# Tuning a nanobody against a TubC docking domain

The target is a TubC N-terminal docking domain-containing protein from Desulfomonile tiedjei, possibly just one domain of it.

Target sequence: MGISLEEIIMERITGPGWVATRGVVRDPRSASSAEIEEAEQAMKNLAERGLVTLWRLILEHDGSQMLAAAKPGLQLDKDLEERGAWAKAELY

Starting nanobody (VHH): EVQLVESGGGVVQPGGSLRLSCVASRIIYPLSYVAWYRQTPGNQRDWLATISLKGITDYADSVKGRFTVSRDNAKNTVYLQMNSLRPEDTALYYCRDQFTGYWGQGTLVTVSS

In silico complex, binder last:
């Protein structure tokens, strides 16, 4: 086993500042609910340690939701509004 | 289903240029917020650049001034123009859409004399 899910999350936040659960599973098209829950739990563990903040992404087209982790200090809701996105963000 | 495909990699001499492309295979999912990464064996994937839906760009310091990301929404394609290439730029290059989370398979860039 190579790099942990928590390490992947922290890597994927470097640069863009945030990552959604779909961005840390191997294949988001075929990810099981268990894989998504595992990624969510890893994000929550990091948030408990103050390493990330948690956000709920709400996709514009169908209202579906997913959890995202952002580096502390990033206002993801404002960032997505300013840069444009197919989603809104709310603090989790 | 959406699939990202990187292309444009190849072998070039130091000082050369390449233009990479990232295209979504289905129109239903237009590319929105796209990041470029690269990876060498034994190392983490390094973030290089991001382009938002509105075309706002950010670059890692290591490539700022040499690499330019752009997009053509009519073709659902994002580009990475790489200039002044050095041997240290040799890597597998990936694009990823931040919302779908999908990676492409990568396109190899080799910079050697």
């Amino acid at each position: 086993m190579g790099i942990s899910l928590e390490e992947i999350i922290m890597e994927r936040i470097t640069g863009p500042g945030w990552v959604a659960t779909r961005g840390v599973v191997r294949d988001p098209r075929s990810a099981s609910s268990a894989e998504i829950e595992e990624a969510e739990q890893a994000m929550k563990n990091l948030a408990e340690r103050g390493l990330v903040t948690l956000w709920r992404l709400i996709l514009e087209h169908d209202g579906s939701q997913m959890l995202a982790a952002a580096k502390p200090g990033l206002q993801l809701d404002k960032d997505l509004e300013e840069r444009g996105a197919w989603a809104k963000a709310e603090l989790y | 289903e959406v699939q990202l495909v990187e292309s444009g990699g190849g072998v070039v001499q130091p000082g050369g240029s390449l233009r990479l492309s990232c295209v979504a295979s289905r129109i239903i999912y237009p590319l929105s917020y796209v990041a470029w990464y690269r990876q060498t064996p034994g190392n983490q994937r390094d973030w290089l650049a991001t382009i938002s839906l509105k075309g706002i760009t950010d670059y890692a310091d290591s490539v700022k001034g040499r690499f330019t990301v752009s997009r053509d929404n009519a073709k659902n394609t994002v580009y990475l123009q790489m200039n002044s290439l050095r041997p240290e730029d040799t890597a597998l290059y990936y694009c990823r859409d931040q919302f779908t989370g999908y990676w492409g398979q990568g396109t190899l860039v080799t910079v050697s004399s």

Numbering runs sequentially along each chain, without an antibody scheme. The site spans helices, strands and loops of the target, combining nonpolar side chains such as Pro16, Trp18, Leu80 and Trp86 with charged ones such as Arg12 and Arg83. Every structure and binding outcome here is computed, and none is measured.

Each round mutates the binder and compares it with the parent, the best design so far.

## Round 1

Q: What follows from changing Pro30 to His in CDR1 and Gly101 to Thr in CDR3?

A: Predicted affinity is lower. His30 keeps the backbone hydrogen bond to target Trp86 and leans against that residue, while Thr101 presses on target Ala20, Arg22 and Gly23. However, binder Arg96 loses its hydrogen bond to the Gly23 backbone, so the extra bulk may disturb CDR3. The starting design remains the parent.

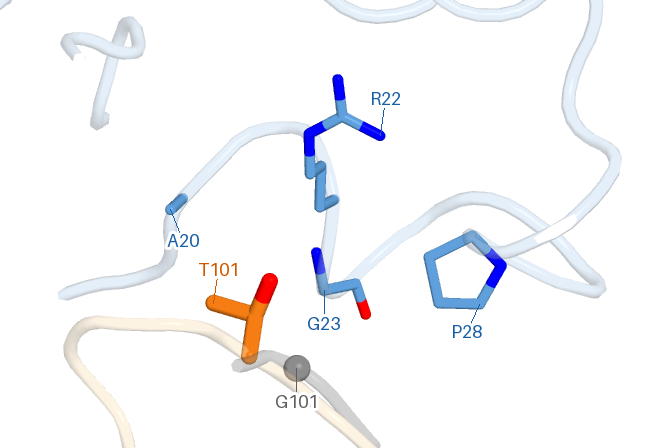
Gly101 to Thr beside target Ala20, Arg22, Gly23 and Pro28, with the old residue gray, the new one orange and the target's residues blue. These views use one predicted model apiece and draw its polar contacts as dashes; the discussion ignores those that don't recur across predictions.

## Round 2

Q: How does the design fare with Ser32 to Thr in CDR1 and Thr100 to Ile in CDR3?

A: It comes out behind in the prediction. Thr32 still meets target Trp86, and position 100 still only grazes the target. Binder Tyr33 gains contact with target Trp18, but binder Pro30 loses its backbone hydrogen bond to Trp86, perhaps because branched threonine shifts the loop.

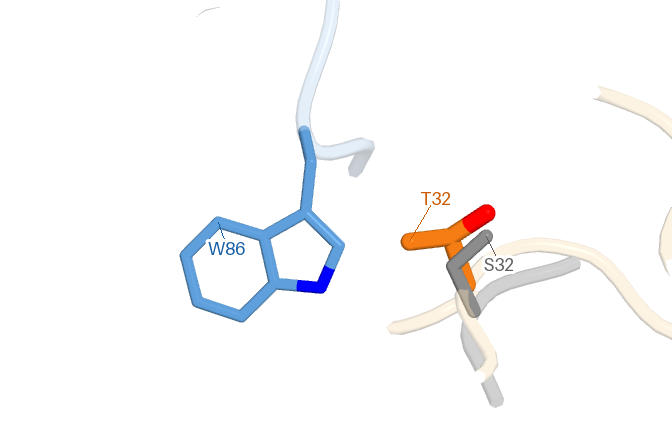
Ser32 to Thr next to target Trp86.

## Round 3

Q: What about Tyr33 to Phe in CDR1 with Leu53 to Met in CDR2?

A: This pair is expected to reduce affinity. Phe33 rests against target Leu80 and Arg83 as tyrosine does, and Met53 keeps target Gly84 and Ala85 while also reaching Trp86. The contacts do not explain the decline.

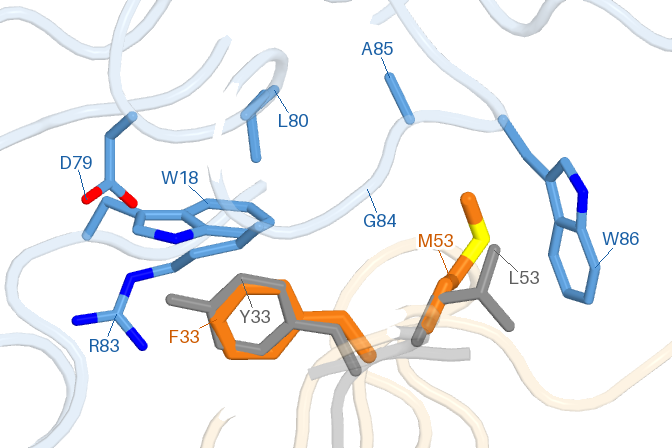
Tyr33 to Phe and Leu53 to Met near target Trp18, Leu80 and Arg83 through Trp86.

## Round 4

Q: What happens when CDR2 takes Ile56 to Leu and Asp58 to Gly?

A: The design is predicted to bind far more weakly, and no reliable complex emerges. In the parent, Ile56 lies against target Arg83 and Asp58 forms a salt bridge with it. Glycine cannot supply that negative charge, a plausible cause, though Leu56 may contribute.

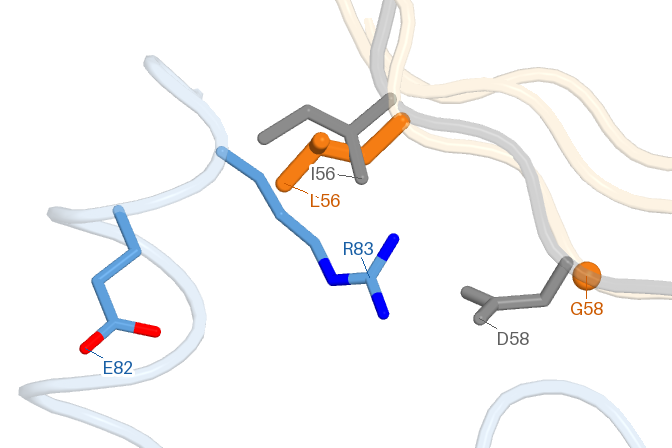
Ile56 to Leu and Asp58 to Gly beside target Glu82 and Arg83.

## Round 5

Q: How do Tyr33 to Val and, in CDR3, Tyr102 to Arg affect binding?

A: Predicted affinity is much lower, with the binder's placement uncertain. The parent's Tyr33 covers target Leu80 and Arg83, and its Tyr102 sits against target Pro28 and Arg29. Both rings disappear, and Arg102 would put a positive charge near Arg29.

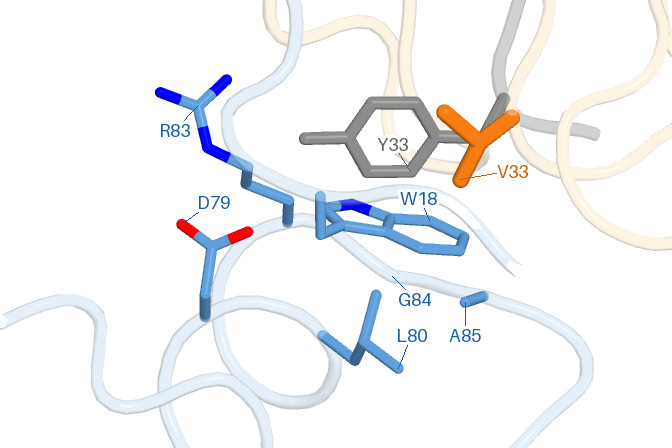
Tyr33 to Val near target Trp18, Leu80 and Arg83.

## Round 6

Q: What comes of Ala35 to Leu in CDR1 and Ser52 to Met in CDR2?

A: Predicted affinity is about the same, so the parent stays. Leu35 reaches target Pro16, which alanine does not. Met52 touches target Arg83 but lacks serine's hydrogen bond to its backbone. Binder Tyr33 trades Arg83 for target Pro16 and Trp18, hydrogen bonding to the latter, while binder Pro30 and Ser32 lose their hold on target Trp86. Gains and losses seem to cancel.

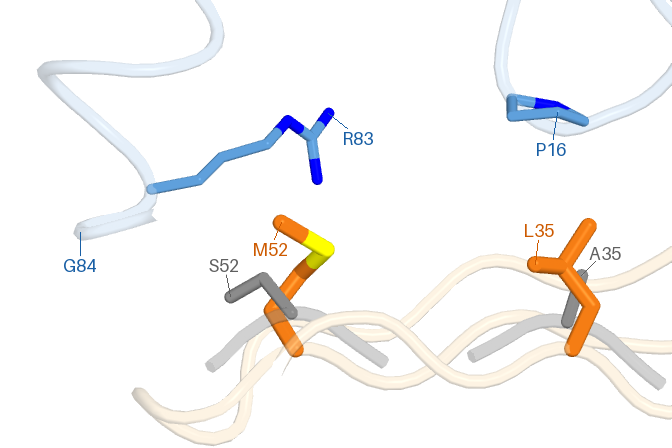
Ala35 to Leu and Ser52 to Met with target Pro16, Arg83 and Gly84.

## Round 7

Q: What if CDR3 carries Gly101 to Pro and Tyr102 to Arg?

A: The pair is predicted to destabilize the complex severely, leaving no trustworthy arrangement. The parent's Gly101 only brushes target Arg22, Gly23 and Pro28, but proline would restrict the backbone there. Arg102 again replaces the ring that meets target Pro28 and Arg29.

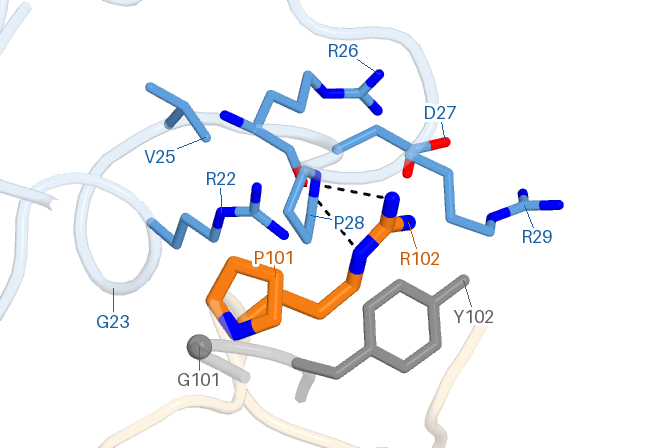
Gly101 to Pro and Tyr102 to Arg near target Arg22, Gly23, Pro28 and Arg29.

## Round 8

Q: Where do Ser32 to Lys and Asp58 to Asn leave the design?

A: It falls far behind in the prediction and finds no dependable binding position. Lysine is long and charged where small Ser32 meets target Trp86. Asparagine has aspartate's shape but, being neutral, cannot form the salt bridge to target Arg83. Either could be responsible.

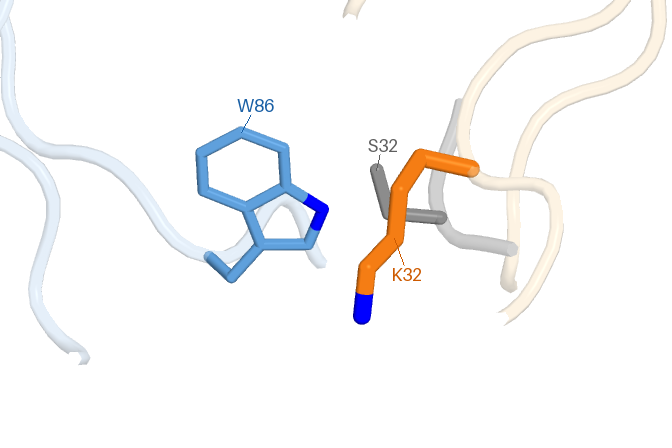
Ser32 to Lys next to target Trp86.

## Round 9

Q: What is the effect of Pro30 to Asp with, in CDR3, Phe99 to Val?

A: The design is predicted to bind more tightly and becomes the parent. Phe99 touches target Trp18, Leu57, Leu80, Ala85 and Ala87, whereas Val99 meets just Leu59 and Ala87. Asp30 keeps the backbone hydrogen bond to target Trp86 and adds close contact with it. Binder Ser32 gains target Ala85 and a hydrogen bond to the Trp86 backbone, and binder Tyr33 reaches Trp18. A smaller residue at 99 may let CDR1 settle closer, though neither mutation is tested alone.

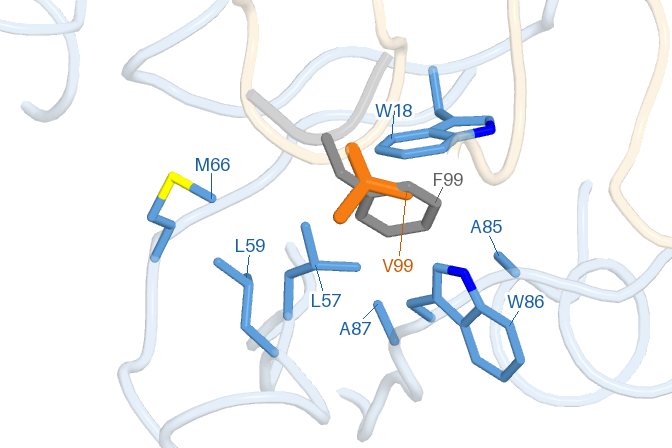
Phe99 to Val among target Trp18, Leu57, Leu59, Ala85 and Ala87.

## Round 10

Q: How does CDR1 respond to Ser32 to Asn and Tyr33 to Glu?

A: These mutations are expected to reduce affinity. Glu33 forms a salt bridge with target Arg83 but gives up the ring's contacts with Trp18, Leu80 and Ala85. Asn32 keeps the hydrogen bond to target Trp86 yet loses Ala85, and binder Asp30 loses its own bond to Trp86. The new charge pair apparently cannot repay these losses.

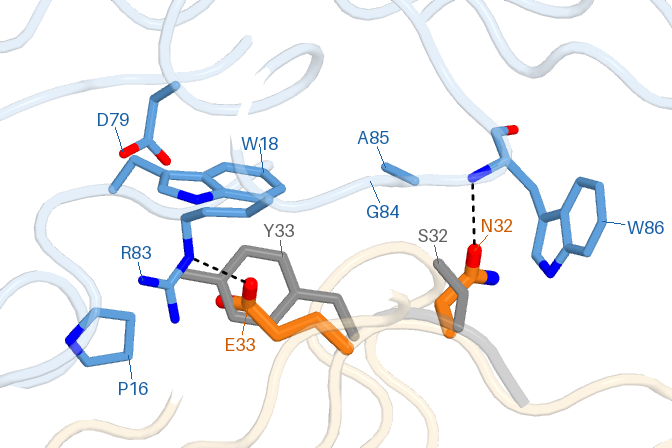
Ser32 to Asn and Tyr33 to Glu near target Trp18, Arg83, Ala85 and Trp86.

## Round 11

Q: What results from Val99 to Glu and Tyr102 to Phe?

A: Predicted affinity is far lower, and the model cannot place the binder with confidence. Glu99 would bring a charge to the nonpolar target Leu59 and Ala87, which is probably costly. Phe102 keeps the ring that meets target Pro28 and Arg29, but the missing hydroxyl could matter too.

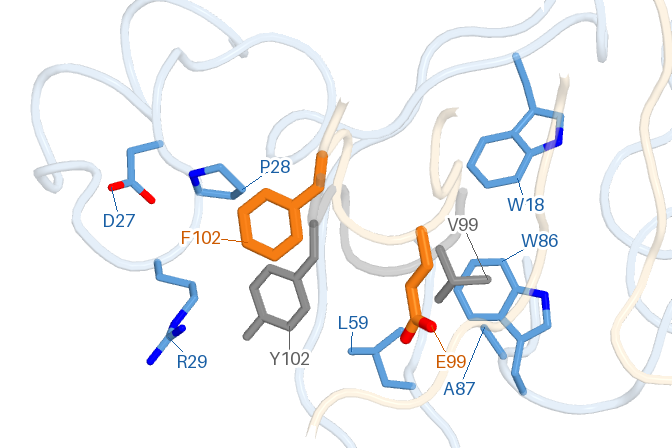
Val99 to Glu and Tyr102 to Phe with target Pro28, Arg29, Leu59 and Ala87.

## Round 12

Q: What do Val99 to Phe and Thr100 to Ser do?

A: They are predicted to destabilize the complex. Phe99 spreads across target Trp18, Leu57, Leu59, Leu80, Ala85 and Ala87, while Ser100, like threonine, hardly reaches the target. Yet binder Asp30 loses its hydrogen bond to target Trp86, binder Tyr33 loses Ala85, and binder Leu53 loses a backbone bond to target Gly84. The large ring may crowd neighbouring loops, although Ser100 prevents a clean comparison.

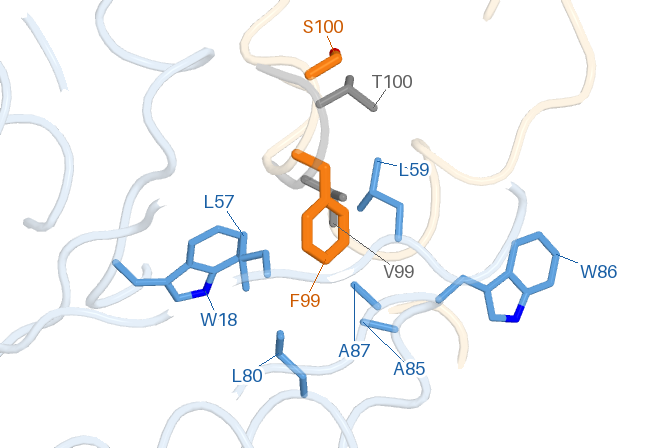
Val99 to Phe and Thr100 to Ser, shown with target Trp18, Leu57, Leu59, Leu80 and Ala87.

## Round 13

Q: What happens with Ser52 to Asn and Tyr102 to Asp?

A: The design is predicted to bind much more weakly, without a credible docked structure. The parent's Ser52 hydrogen bonds to the backbone of target Arg83, though round 6 suggests that bond can be traded away. Asp102 offers a charge complementary to target Arg29 but no ring to cover Pro28, making it the likelier suspect.

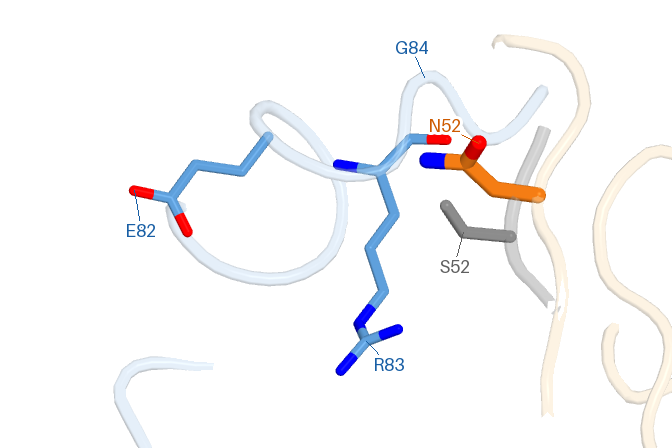
Ser52 to Asn beside target Glu82, Arg83 and Gly84.

## Round 14

Q: How does the binder fare with Asp58 to Glu and, in CDR3, Gln98 to Tyr?

A: It comes out far behind in the prediction, with its position unresolved. Glutamate keeps the charge that pairs with target Arg83, but its extra length may spoil the geometry. The parent's Gln98 nestles against target Pro16 and Trp18 and hydrogen bonds to the Trp18 backbone, a fit that bulky tyrosine may not reproduce.

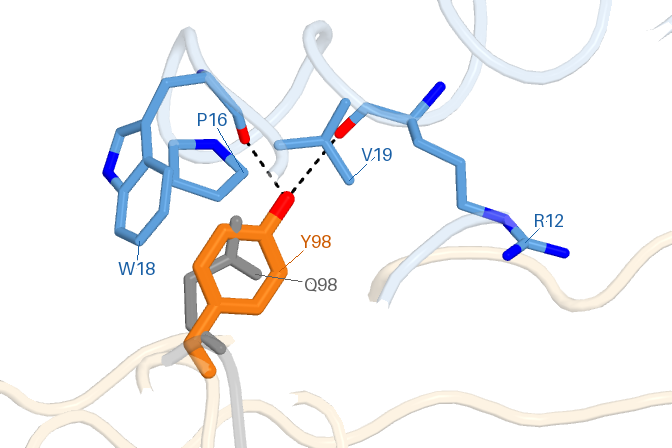
Gln98 to Tyr near target Arg12, Pro16, Trp18 and Val19.

## Round 15

Q: What follows from Ser32 to Gly and Gly101 to Ile?

A: A large drop in affinity is predicted. Gly32 only skims target Trp86, losing serine's hydrogen bond and its contact with Ala85. Ile101 presses on target Arg22, Gly23 and Pro28, but binder Arg96 loses contact with Gly23 and binder Tyr102 with Pro28. As in round 1, bulk at 101 seems to displace its neighbours.

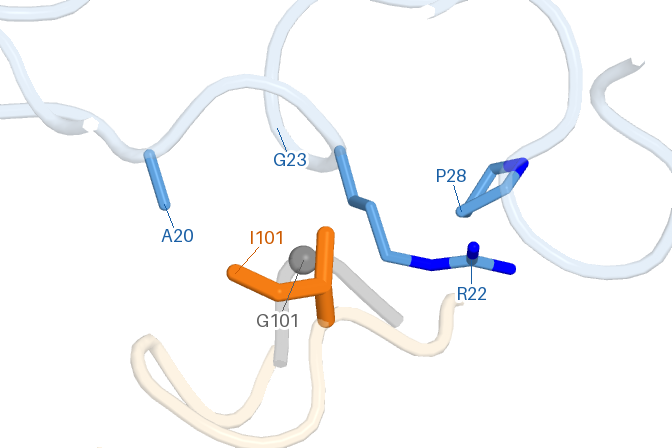
Gly101 to Ile against target Ala20, Arg22, Gly23 and Pro28.

## Round 16

Q: What if CDR1 takes Asp30 to Leu and Tyr33 to Phe?

A: The pair is expected to enhance affinity, and this design becomes the parent. Phe33 keeps tyrosine's contacts with target Trp18, Leu80, Arg83 and Ala85. Leu30 gives up the hydrogen bond to target Trp86 and only grazes it, while binder Tyr29 gains target His61. These contacts do not clearly explain the gain. Phenylalanine may suit the largely nonpolar patch, but it also appears in round 3's decline, so context or the accompanying mutation matters.

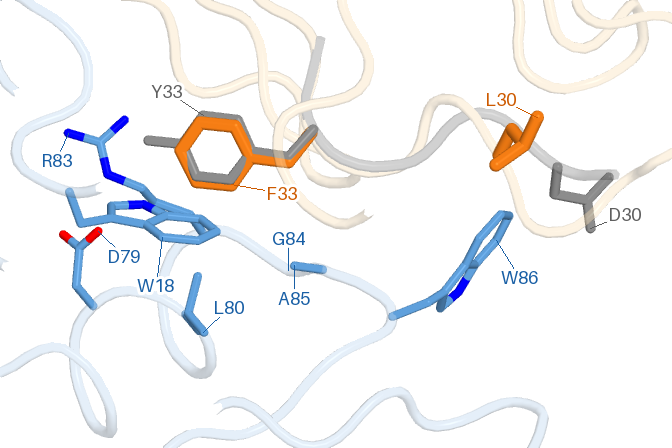
Asp30 to Leu and Tyr33 to Phe near target Trp18, Leu80, Arg83, Ala85 and Trp86.

## Round 17

Q: What comes of Ser32 to Asn and Gln98 to Glu?

A: Predicted affinity is much lower, and no convincing complex forms. The parent's Ser32 and Gln98 hydrogen bond to the backbones of target Trp86 and Trp18, respectively. Asn32 can keep its bond, as round 10 shows, so suspicion leans toward Glu98, which lacks glutamine's side-chain hydrogen bond donor and adds a charge beside target Pro16 and Trp18.

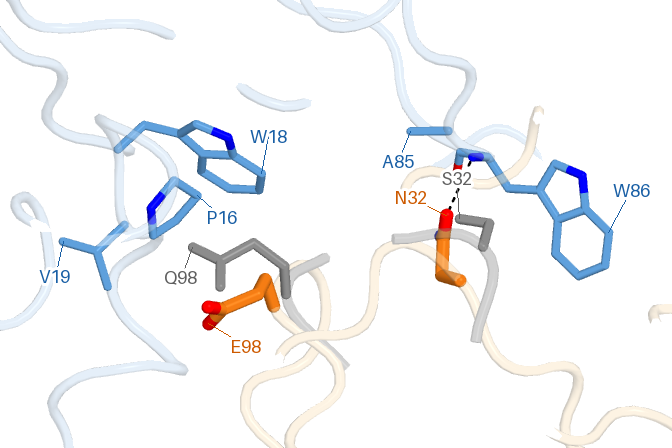
Ser32 to Asn and Gln98 to Glu with target Pro16, Trp18, Ala85 and Trp86.

## The final design

The best design comes from round 16 and differs from the start by Pro30 to Leu, Tyr33 to Phe and Phe99 to Val. It is predicted to bind far more tightly than the start, with a confidently modelled interface.

Final sequence: EVQLVESGGGVVQPGGSLRLSCVASRIIYLLSFVAWYRQTPGNQRDWLATISLKGITDYADSVKGRFTVSRDNAKNTVYLQMNSLRPEDTALYYCRDQVTGYWGQGTLVTVSS

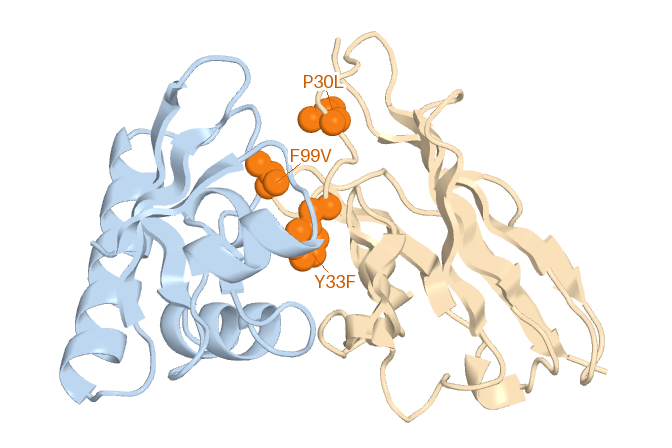
The final complex, with the target pale blue, the binder pale orange and the side chains that differ from the start as orange spheres.

## What this target wants

Because the mutations come in pairs, preferences at single positions are inferences. The predictions favor surrounding target Arg83 with CDR2: Asp58 for the salt bridge, Ile56 alongside, and Ser52 and Lys54 bonding to its backbone. In CDR1 they favor small, polar Ser32 at the backbone of target Trp86, and an aromatic ring at 33 over target Trp18, Leu80, Arg83 and Ala85. Binder position 30 looks more permissive.

In CDR3 they favor Gln98 at target Trp18, compact nonpolar Val99 at target Leu59 and Ala87, glycine at 101, and Tyr102 against target Pro28 and Arg29. Framework Gln44 and Trp47, left unchanged, extend the interface to target Glu11 and Pro16.

The predictions argue against replacing binder Asp58, Gln98 or Tyr102, even with close relatives, since every design that does so loses a reliable placement. They also discourage charge at 33 or 99 and bulk at 99 or 101, where extra contacts come with losses at neighbouring residues.